Side-chain changes in a minibinder against a Herelleviridae terminase small subunit

The target is the terminase small subunit from Herelleviridae.

Target sequence: MAIDITNIGEIEEISYRNQRGEIVTIDPKKLLGFNRNNLPFESQANTYFLVARLAELAKLKVENLKVDQRKLEGELYAKYANDDGLKATNNGRKPTEGTISHMIDSDESMVELSKKLNINNYKAQLLNRLVKAFEQRKDLMQSLSAQMRQENSFGVPSNPDKQ

Starting binder sequence: DEDEDEDDEEEEIEEAEAIEILLDALQELIEALQELLEGADDEEAIERAEELMQEIQGMMSFLVKAFADFFFQ

Predicted complex (target, then binder):
Amino acid sequence: MAIDITNIGEIEEISYRNQRGEIVTIDPKKLLGFNRNNLPFESQANTYFLVARLAELAKLKVENLKVDQRKLEGELYAKYANDDGLKATNNGRKPTEGTISHMIDSDESMVELSKKLNINNYKAQLLNRLVKAFEQRKDLMQSLSAQMRQENSFGVPSNPDKQ
Amino acid sequence: DEDEDEDDEEEEIEEAEAIEILLDALQELIEALQELLEGADDEEAIERAEELMQEIQGMMSFLVKAFADFFFQ
Repeated sequence: MAIDITNIGEIEEISYRNQRGEIVTIDPKKLLGFNRNNLPFESQANTYFLVARLAELAKLKVENLKVDQRKLEGELYAKYANDDGLKATNNGRKPTEGTISHMIDSDESMVELSKKLNINNYKAQLLNRLVKAFEQRKDLMQSLSAQMRQENSFGVPSNPDKQ
Repeated sequence: DEDEDEDDEEEEIEEAEAIEILLDALQELIEALQELLEGADDEEAIERAEELMQEIQGMMSFLVKAFADFFFQ
């Protein structure tokens, strides 16, 4: 397949708001051309190790937030299962499990924690994609190096052209 | 929809969306390199593979540097 790198993703100029509230504009096509100043191999390896470590820390943060969510869910269950107002709508009996579940899902604290969990899980997934890109680059460099050695062996005639 | 005027300012996107767009482009570059290496065995293809590898490294480095606060808090 012929690959036209200039059309990859049809990426136009991107303007975004960073975490400091500043508007940043980048041109992905210029970014691709900008990489002519290659980072040294040691810098690439150090960057990979840092990103991999931070991806693991991001995963840990997600797992800890899940623990917090389970704890909050239990607290809210007790709160709503014993709520006199909800009991009044069920002849004074414990509210149905469906009612309790709906109250938990709409609870302001649960919504806030769920949004925080979603954001952190998304960050962990993006870091994982970046880690995988570093791993794939290493594999592809090994393949390219092997191709270059094979081509040199094949392209260096043991029989110089005698014709 | 009362927010249509804000949508007309679509030049600006959220930082997370910009990261995702660039990560998608990075994945496309990686797939292109994989295909090139699988199907090519001549000098021109090897030279293009080297150039593509450099662009992949540049994009990876940009993502780490430019979005550090997003990723590494």

Every structure and binding outcome described here was computed by a prediction model, and none was measured.

The first trial, Glu43→Arg in the binder's second helix, increased predicted affinity. Glu43 had only grazed the target's Glu151, and arginine found no steady partner. A positive charge may suit the neighborhood of that acidic residue, though no direct contact explains the gain. Farther away, binder Glu12 gained contact with target Ile119 and a salt bridge to Lys123. The Arg43 design became the incumbent, the best design so far and the basis for further changes.

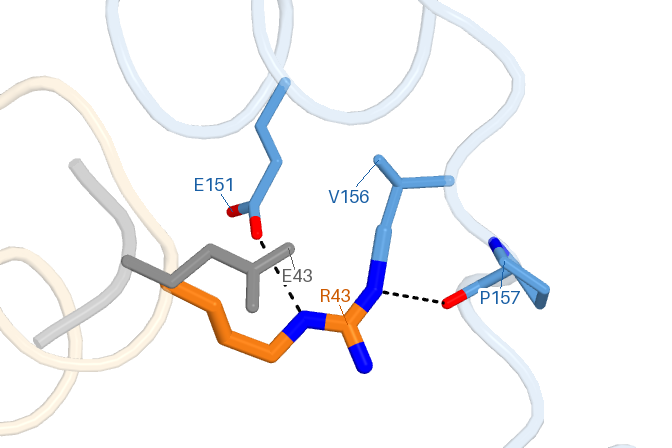
Glu43→Arg near target Glu151, Val156 and Pro157, with the old side chain in gray, the new one in orange and target residues in blue. Each close-up shows one of several predicted models, with close polar atoms joined by dashes; the text counts only contacts that most of the models share.

With Leu23→Glu, in the first helix, the modelled interaction got weaker. Leucine had rested against the target's Leu126, Arg129 and Leu130. Glutamate formed a salt bridge with Arg129 and still touched Leu126, but lost Leu130. The new charge pair apparently did not make up for poorer hydrophobic packing, and Leu23 stayed.

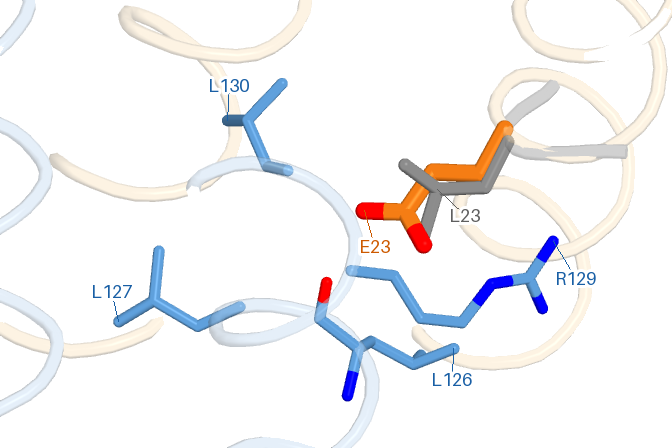
Leu23→Glu beside target Leu126, Leu127, Arg129 and Leu130.

Leu52→Ile, in the second helix, was predicted to be neutral. Leucine had been just within reach of target Ile5, whereas isoleucine lay against both Ile3 and Ile5. This extra hydrophobic contact near the target's N-terminus brought no clear advantage and was not carried forward.

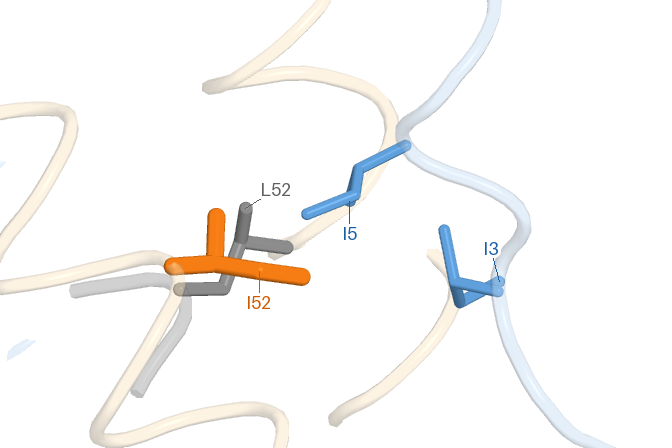
Leu52→Ile beside target Ile3 and Ile5.

Predicted affinity decreased sharply with Ile30→Leu. Isoleucine, in the first helix, had sat against target Ala133 and Gln136. Leucine held no steady contact, and the binder shifted on the target, losing the salt bridges from its Glu11 and Glu12. The two side chains are equal in size but branch at different carbons, which suggests that shape mattered here. The incumbent kept Ile30.

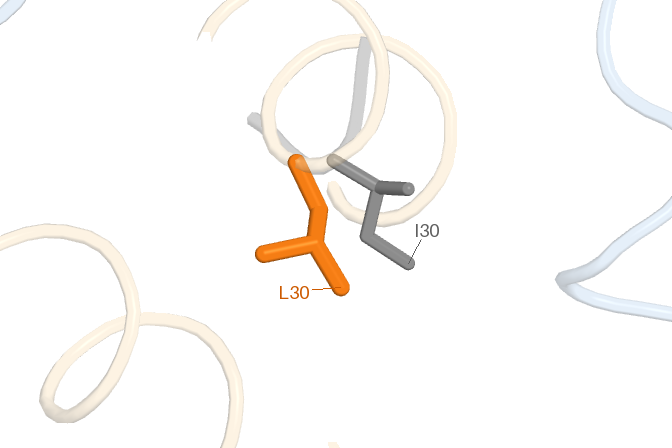
Ile30→Leu, with the old binder laid onto the new pose and no target residue close enough to be drawn.

The Glu35→Tyr variant was predicted to bind worse and was set aside. This first-helix glutamate had only brushed target Ile3, and the aromatic ring found no lasting partner in its place. A distant hydrogen bond from binder Gln73 to target Gln19 disappeared, but the local contacts offer little explanation.

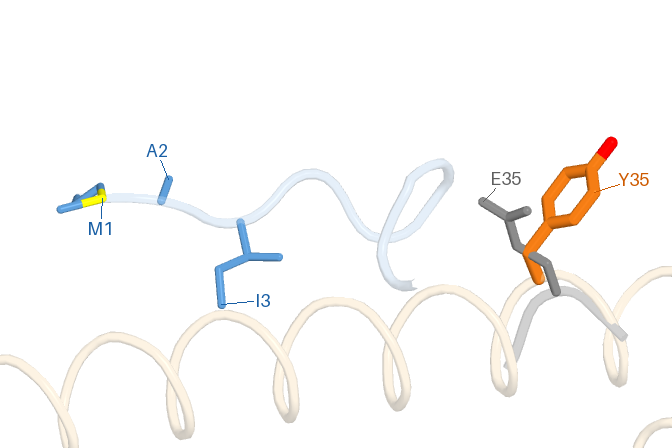
Glu35→Tyr near target Met1, Ala2 and Ile3.

Met60→Val, in the second helix, was predicted to be deleterious. The long, flexible methionine had spanned target Ala133, Phe134 and Arg137, while valine reached only Phe134. Nearby, binder Gln57 also stopped packing against Arg137. Valine was probably too short to fill this space, and methionine was retained.

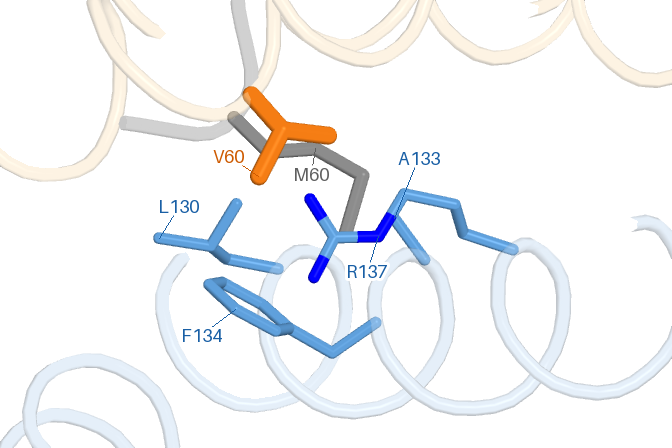
Met60→Val among target Leu130, Ala133, Phe134 and Arg137.

Phe67→Asn made the modelled interaction much weaker. Toward the end of the second helix, the phenylalanine ring had covered a hydrophobic patch formed by target Leu126, Leu127 and Leu130. With asparagine, the binder could not be placed reliably, so its contacts could not be read. A small polar amide is likely a poor partner for those leucines, and Phe67 remained.

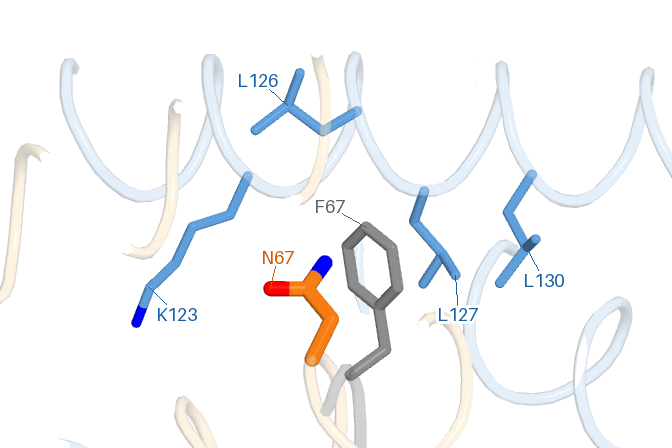
Phe67→Asn, with the variant laid onto the earlier design's pose beside target Lys123, Leu126, Leu127 and Leu130.

Predicted affinity decreased with Leu37→Phe, late in the first helix. Leucine had touched target Leu140 and Leu144, with a backbone hydrogen bond to Gln147. Phenylalanine lay against Ser143, Leu144 and Gln147, giving up both Leu140 and that bond. The bulkier ring seems to have traded a well-matched hydrophobic partner for more polar ones, and it was not kept.

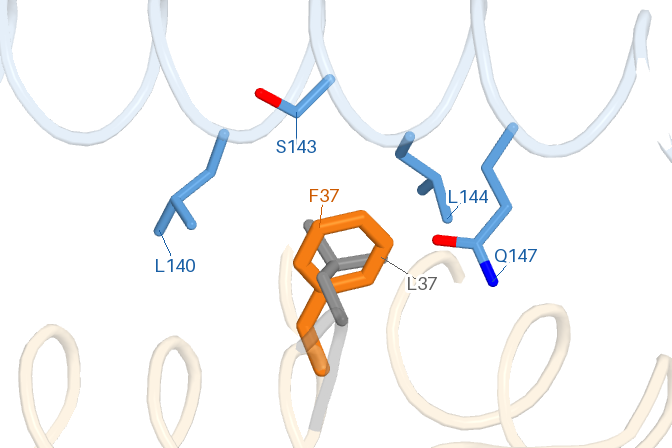
Leu37→Phe beside target Leu140, Ser143, Leu144 and Gln147.

Next door, Leu36→Ile left predicted affinity about the same. Neither side chain held a steady contact with the target, which may be why altered branching mattered so little here. The incumbent was unchanged.

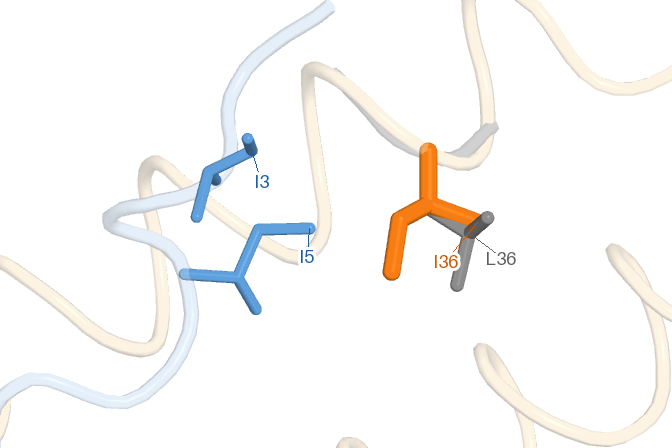
Leu36→Ile near target Ile3 and Ile5.

The Arg43→Tyr variant was predicted to bind far worse. Arginine had no steady partner, and tyrosine only skimmed target Glu151. At a distance, binder Glu11 lost its salt bridge to target Arg17, Glu12 took over that pairing, and Glu12 left target Ile119. The result fits a preference for positive charge at position 43, but local contacts do not explain so large a drop. Arg43 stayed.

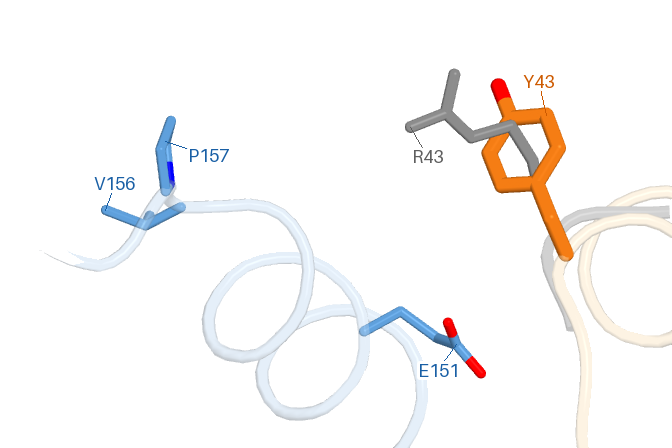
Arg43→Tyr near target Glu151, Val156 and Pro157.

Ile30→Thr was predicted to be deleterious, though less so than leucine at the same position. Threonine kept the contact with target Gln136 but lost Ala133. It branches at the beta carbon, as isoleucine does, but is smaller and more polar. Both results suggest that the site favors beta branching together with hydrophobic bulk, and Ile30 was again retained.

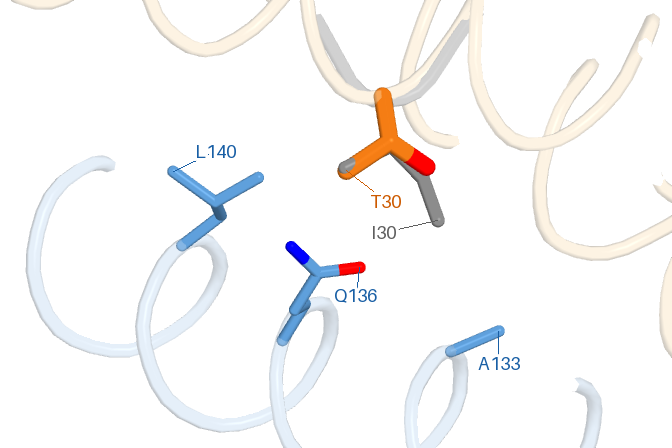
Ile30→Thr beside target Ala133, Gln136 and Leu140.

The modelled interaction got weaker with Leu23→Ile. Like glutamate before it, isoleucine touched target Leu126 and Arg129 but missed Leu130. Hydrophobicity alone was therefore not enough, and leucine's shape probably lets it reach across the whole patch. The change was dropped.

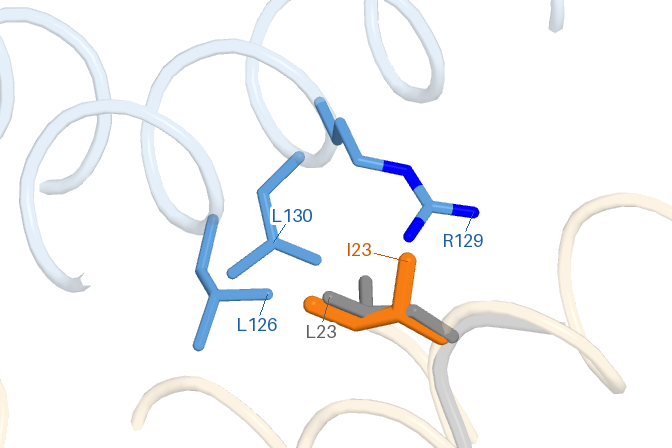
Leu23→Ile beside target Leu126, Arg129 and Leu130.

Glu14→His, early in the first helix, had essentially no effect on predicted affinity. Both side chains made only glancing contact with target Tyr16, so the lost charge probably had little role at the interface. Glu14 remained.

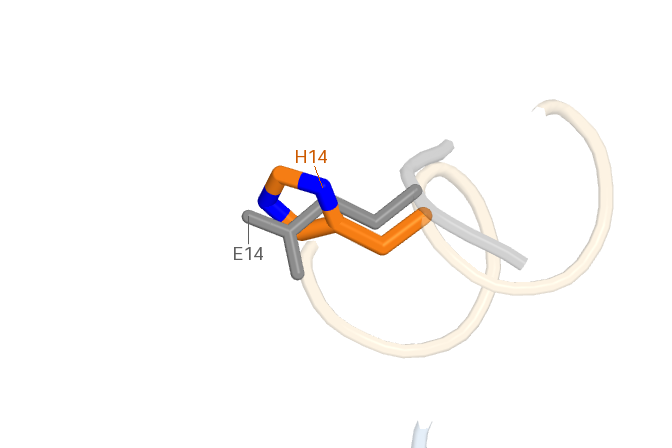
Glu14→His, with no target residue close enough to be drawn.

One helical turn along, Glu17→Gln was predicted to be neutral. The acid and the amide alike sat at the edge of contact with target Tyr122. With no salt bridge to lose, removing the charge appears to have cost little, and the incumbent stood.

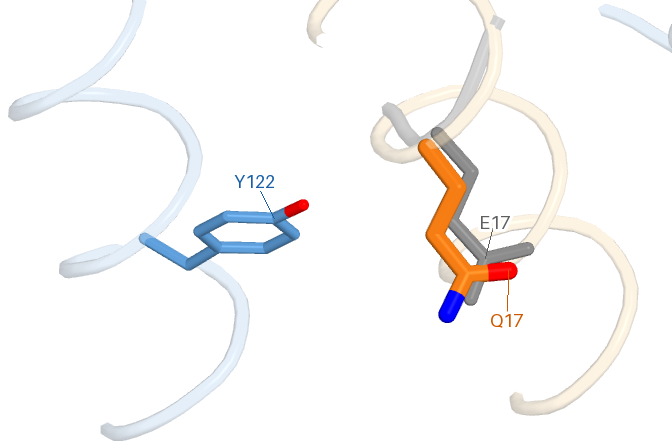
Glu17→Gln near target Tyr122.

The Phe67→Met variant was predicted to bind about as well as the incumbent. Methionine preserved the contacts with target Leu126, Leu127 and Leu130. Set beside the asparagine result, this suggests that the patch needs a large hydrophobic side chain, which need not be aromatic. With no clear gain, phenylalanine stayed.

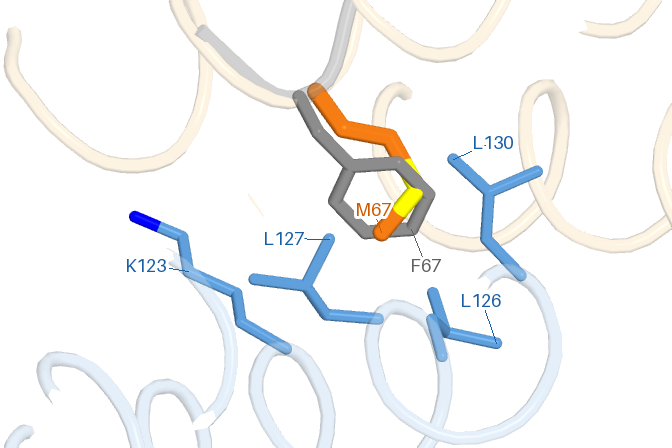
Phe67→Met beside target Lys123, Leu126, Leu127 and Leu130.

Gln57→Tyr, in the second helix, left the modelled interaction about as strong as before. Glutamine had lain against target Arg137 and hydrogen-bonded to it. Tyrosine still touched Arg137, added Pro40 and Gln44, and made its hydrogen bond to Thr47. The wider footprint may simply have offset the lost bond to Arg137, and the change was not adopted.

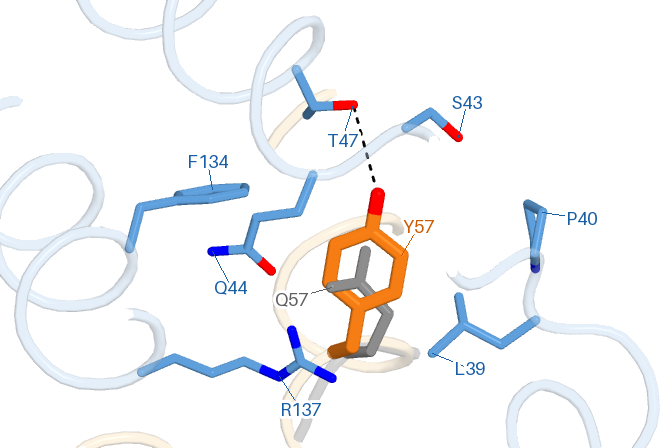
Gln57→Tyr among target Leu39, Pro40, Ser43, Gln44, Thr47, Phe134 and Arg137.

Ala16→Leu, in the first helix, was predicted to be beneficial. Alanine's methyl group had reached only target Tyr122, whereas leucine also met Lys123 and Leu126. It probably filled spare room along this target helix, extending the hydrophobic surface already covered by binder Leu23 and Phe67. The gain came despite the loss of a salt bridge from binder Glu20 to target Arg129. The hydrogen bond from binder Gln73 to target Gln19 also went, as it had in several neutral trials, so it seems dispensable. The design with Leu16 and Arg43 became the incumbent.

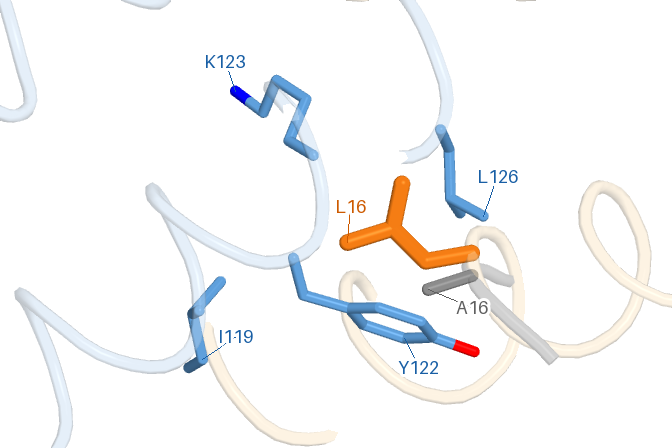
Ala16→Leu beside target Ile119, Tyr122, Lys123 and Leu126.

On this new background, Lys65→Met made no clear difference to predicted affinity. Neither residue at this second-helix position engaged the target steadily, so the added hydrophobicity presumably had nothing to act on. Lys65 was kept.

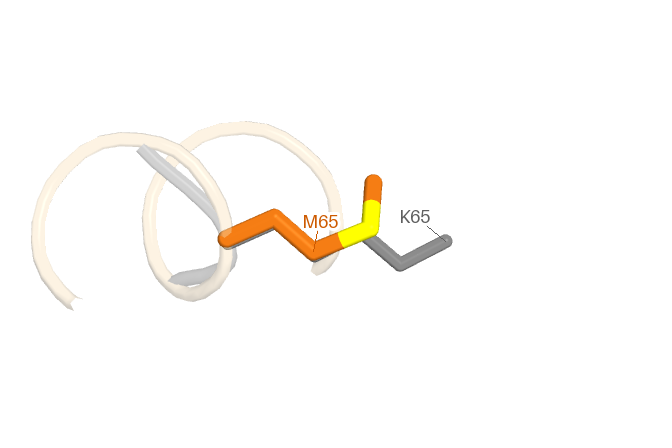
Lys65→Met, with no target residue close enough to be drawn.

Leu23→Trp caused a large decrease in predicted affinity. Leucine had fitted against target Leu126, Arg129 and Leu130, with a backbone hydrogen bond to Arg129. With tryptophan, the model gave no trustworthy arrangement of the complex. The indole may be too bulky for a site that, judging from glutamate and isoleucine, closely matches leucine. The incumbent was retained.

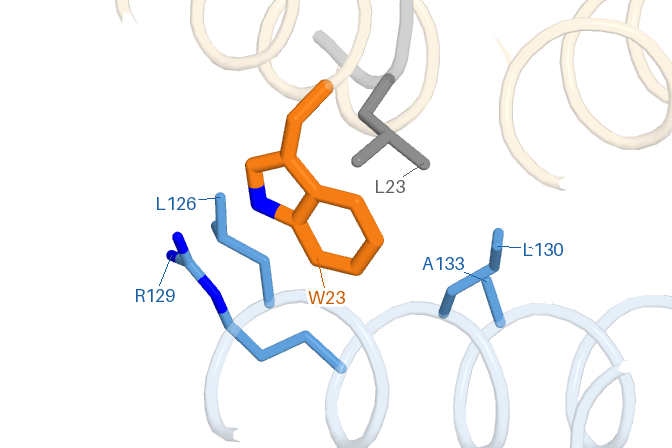
Leu23→Trp beside target Leu126, Arg129, Leu130 and Ala133.

The best design overall carried Ala16→Leu/Glu43→Arg. It was predicted to bind far better than the starting binder, and its interface was modelled with confidence.

Final binder sequence: DEDEDEDDEEEEIEELEAIEILLDALQELIEALQELLEGADDREAIERAEELMQEIQGMMSFLVKAFADFFFQ

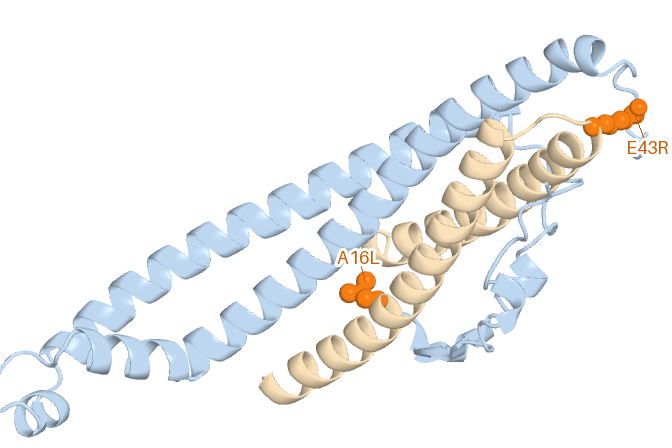
The whole final complex, with the target in pale blue, the binder in pale orange and the side chains that differ from the start as orange spheres.

For this target, the predictions favor well-fitted hydrophobic side chains along the helical surface running from its Tyr122 to Gln147. Around target Leu126, they favor leucine over alanine at binder position 16, leucine at 23, and a large nonpolar residue, phenylalanine or methionine, at 67. Farther along, they favor isoleucine at binder position 30 against target Ala133 and Gln136, the reach of methionine at 60 toward Phe134 and Arg137, and leucine at 37 by Leu144. Arginine was the preferred residue at binder position 43, although no steady contact accounts for it.

The predictions argue against putting polar or charged groups into these hydrophobic sites, even for a salt bridge, and against shortening position 60, adding aromatic bulk at 23 or 37, or treating leucine and isoleucine as interchangeable at 23 and 30. Tyrosine was also disfavored at 35 and 43. Binder positions 14, 17, 36, 52, 57 and 65 tolerated the changes tried, but added contacts at 52 and 57 did not by themselves raise predicted affinity.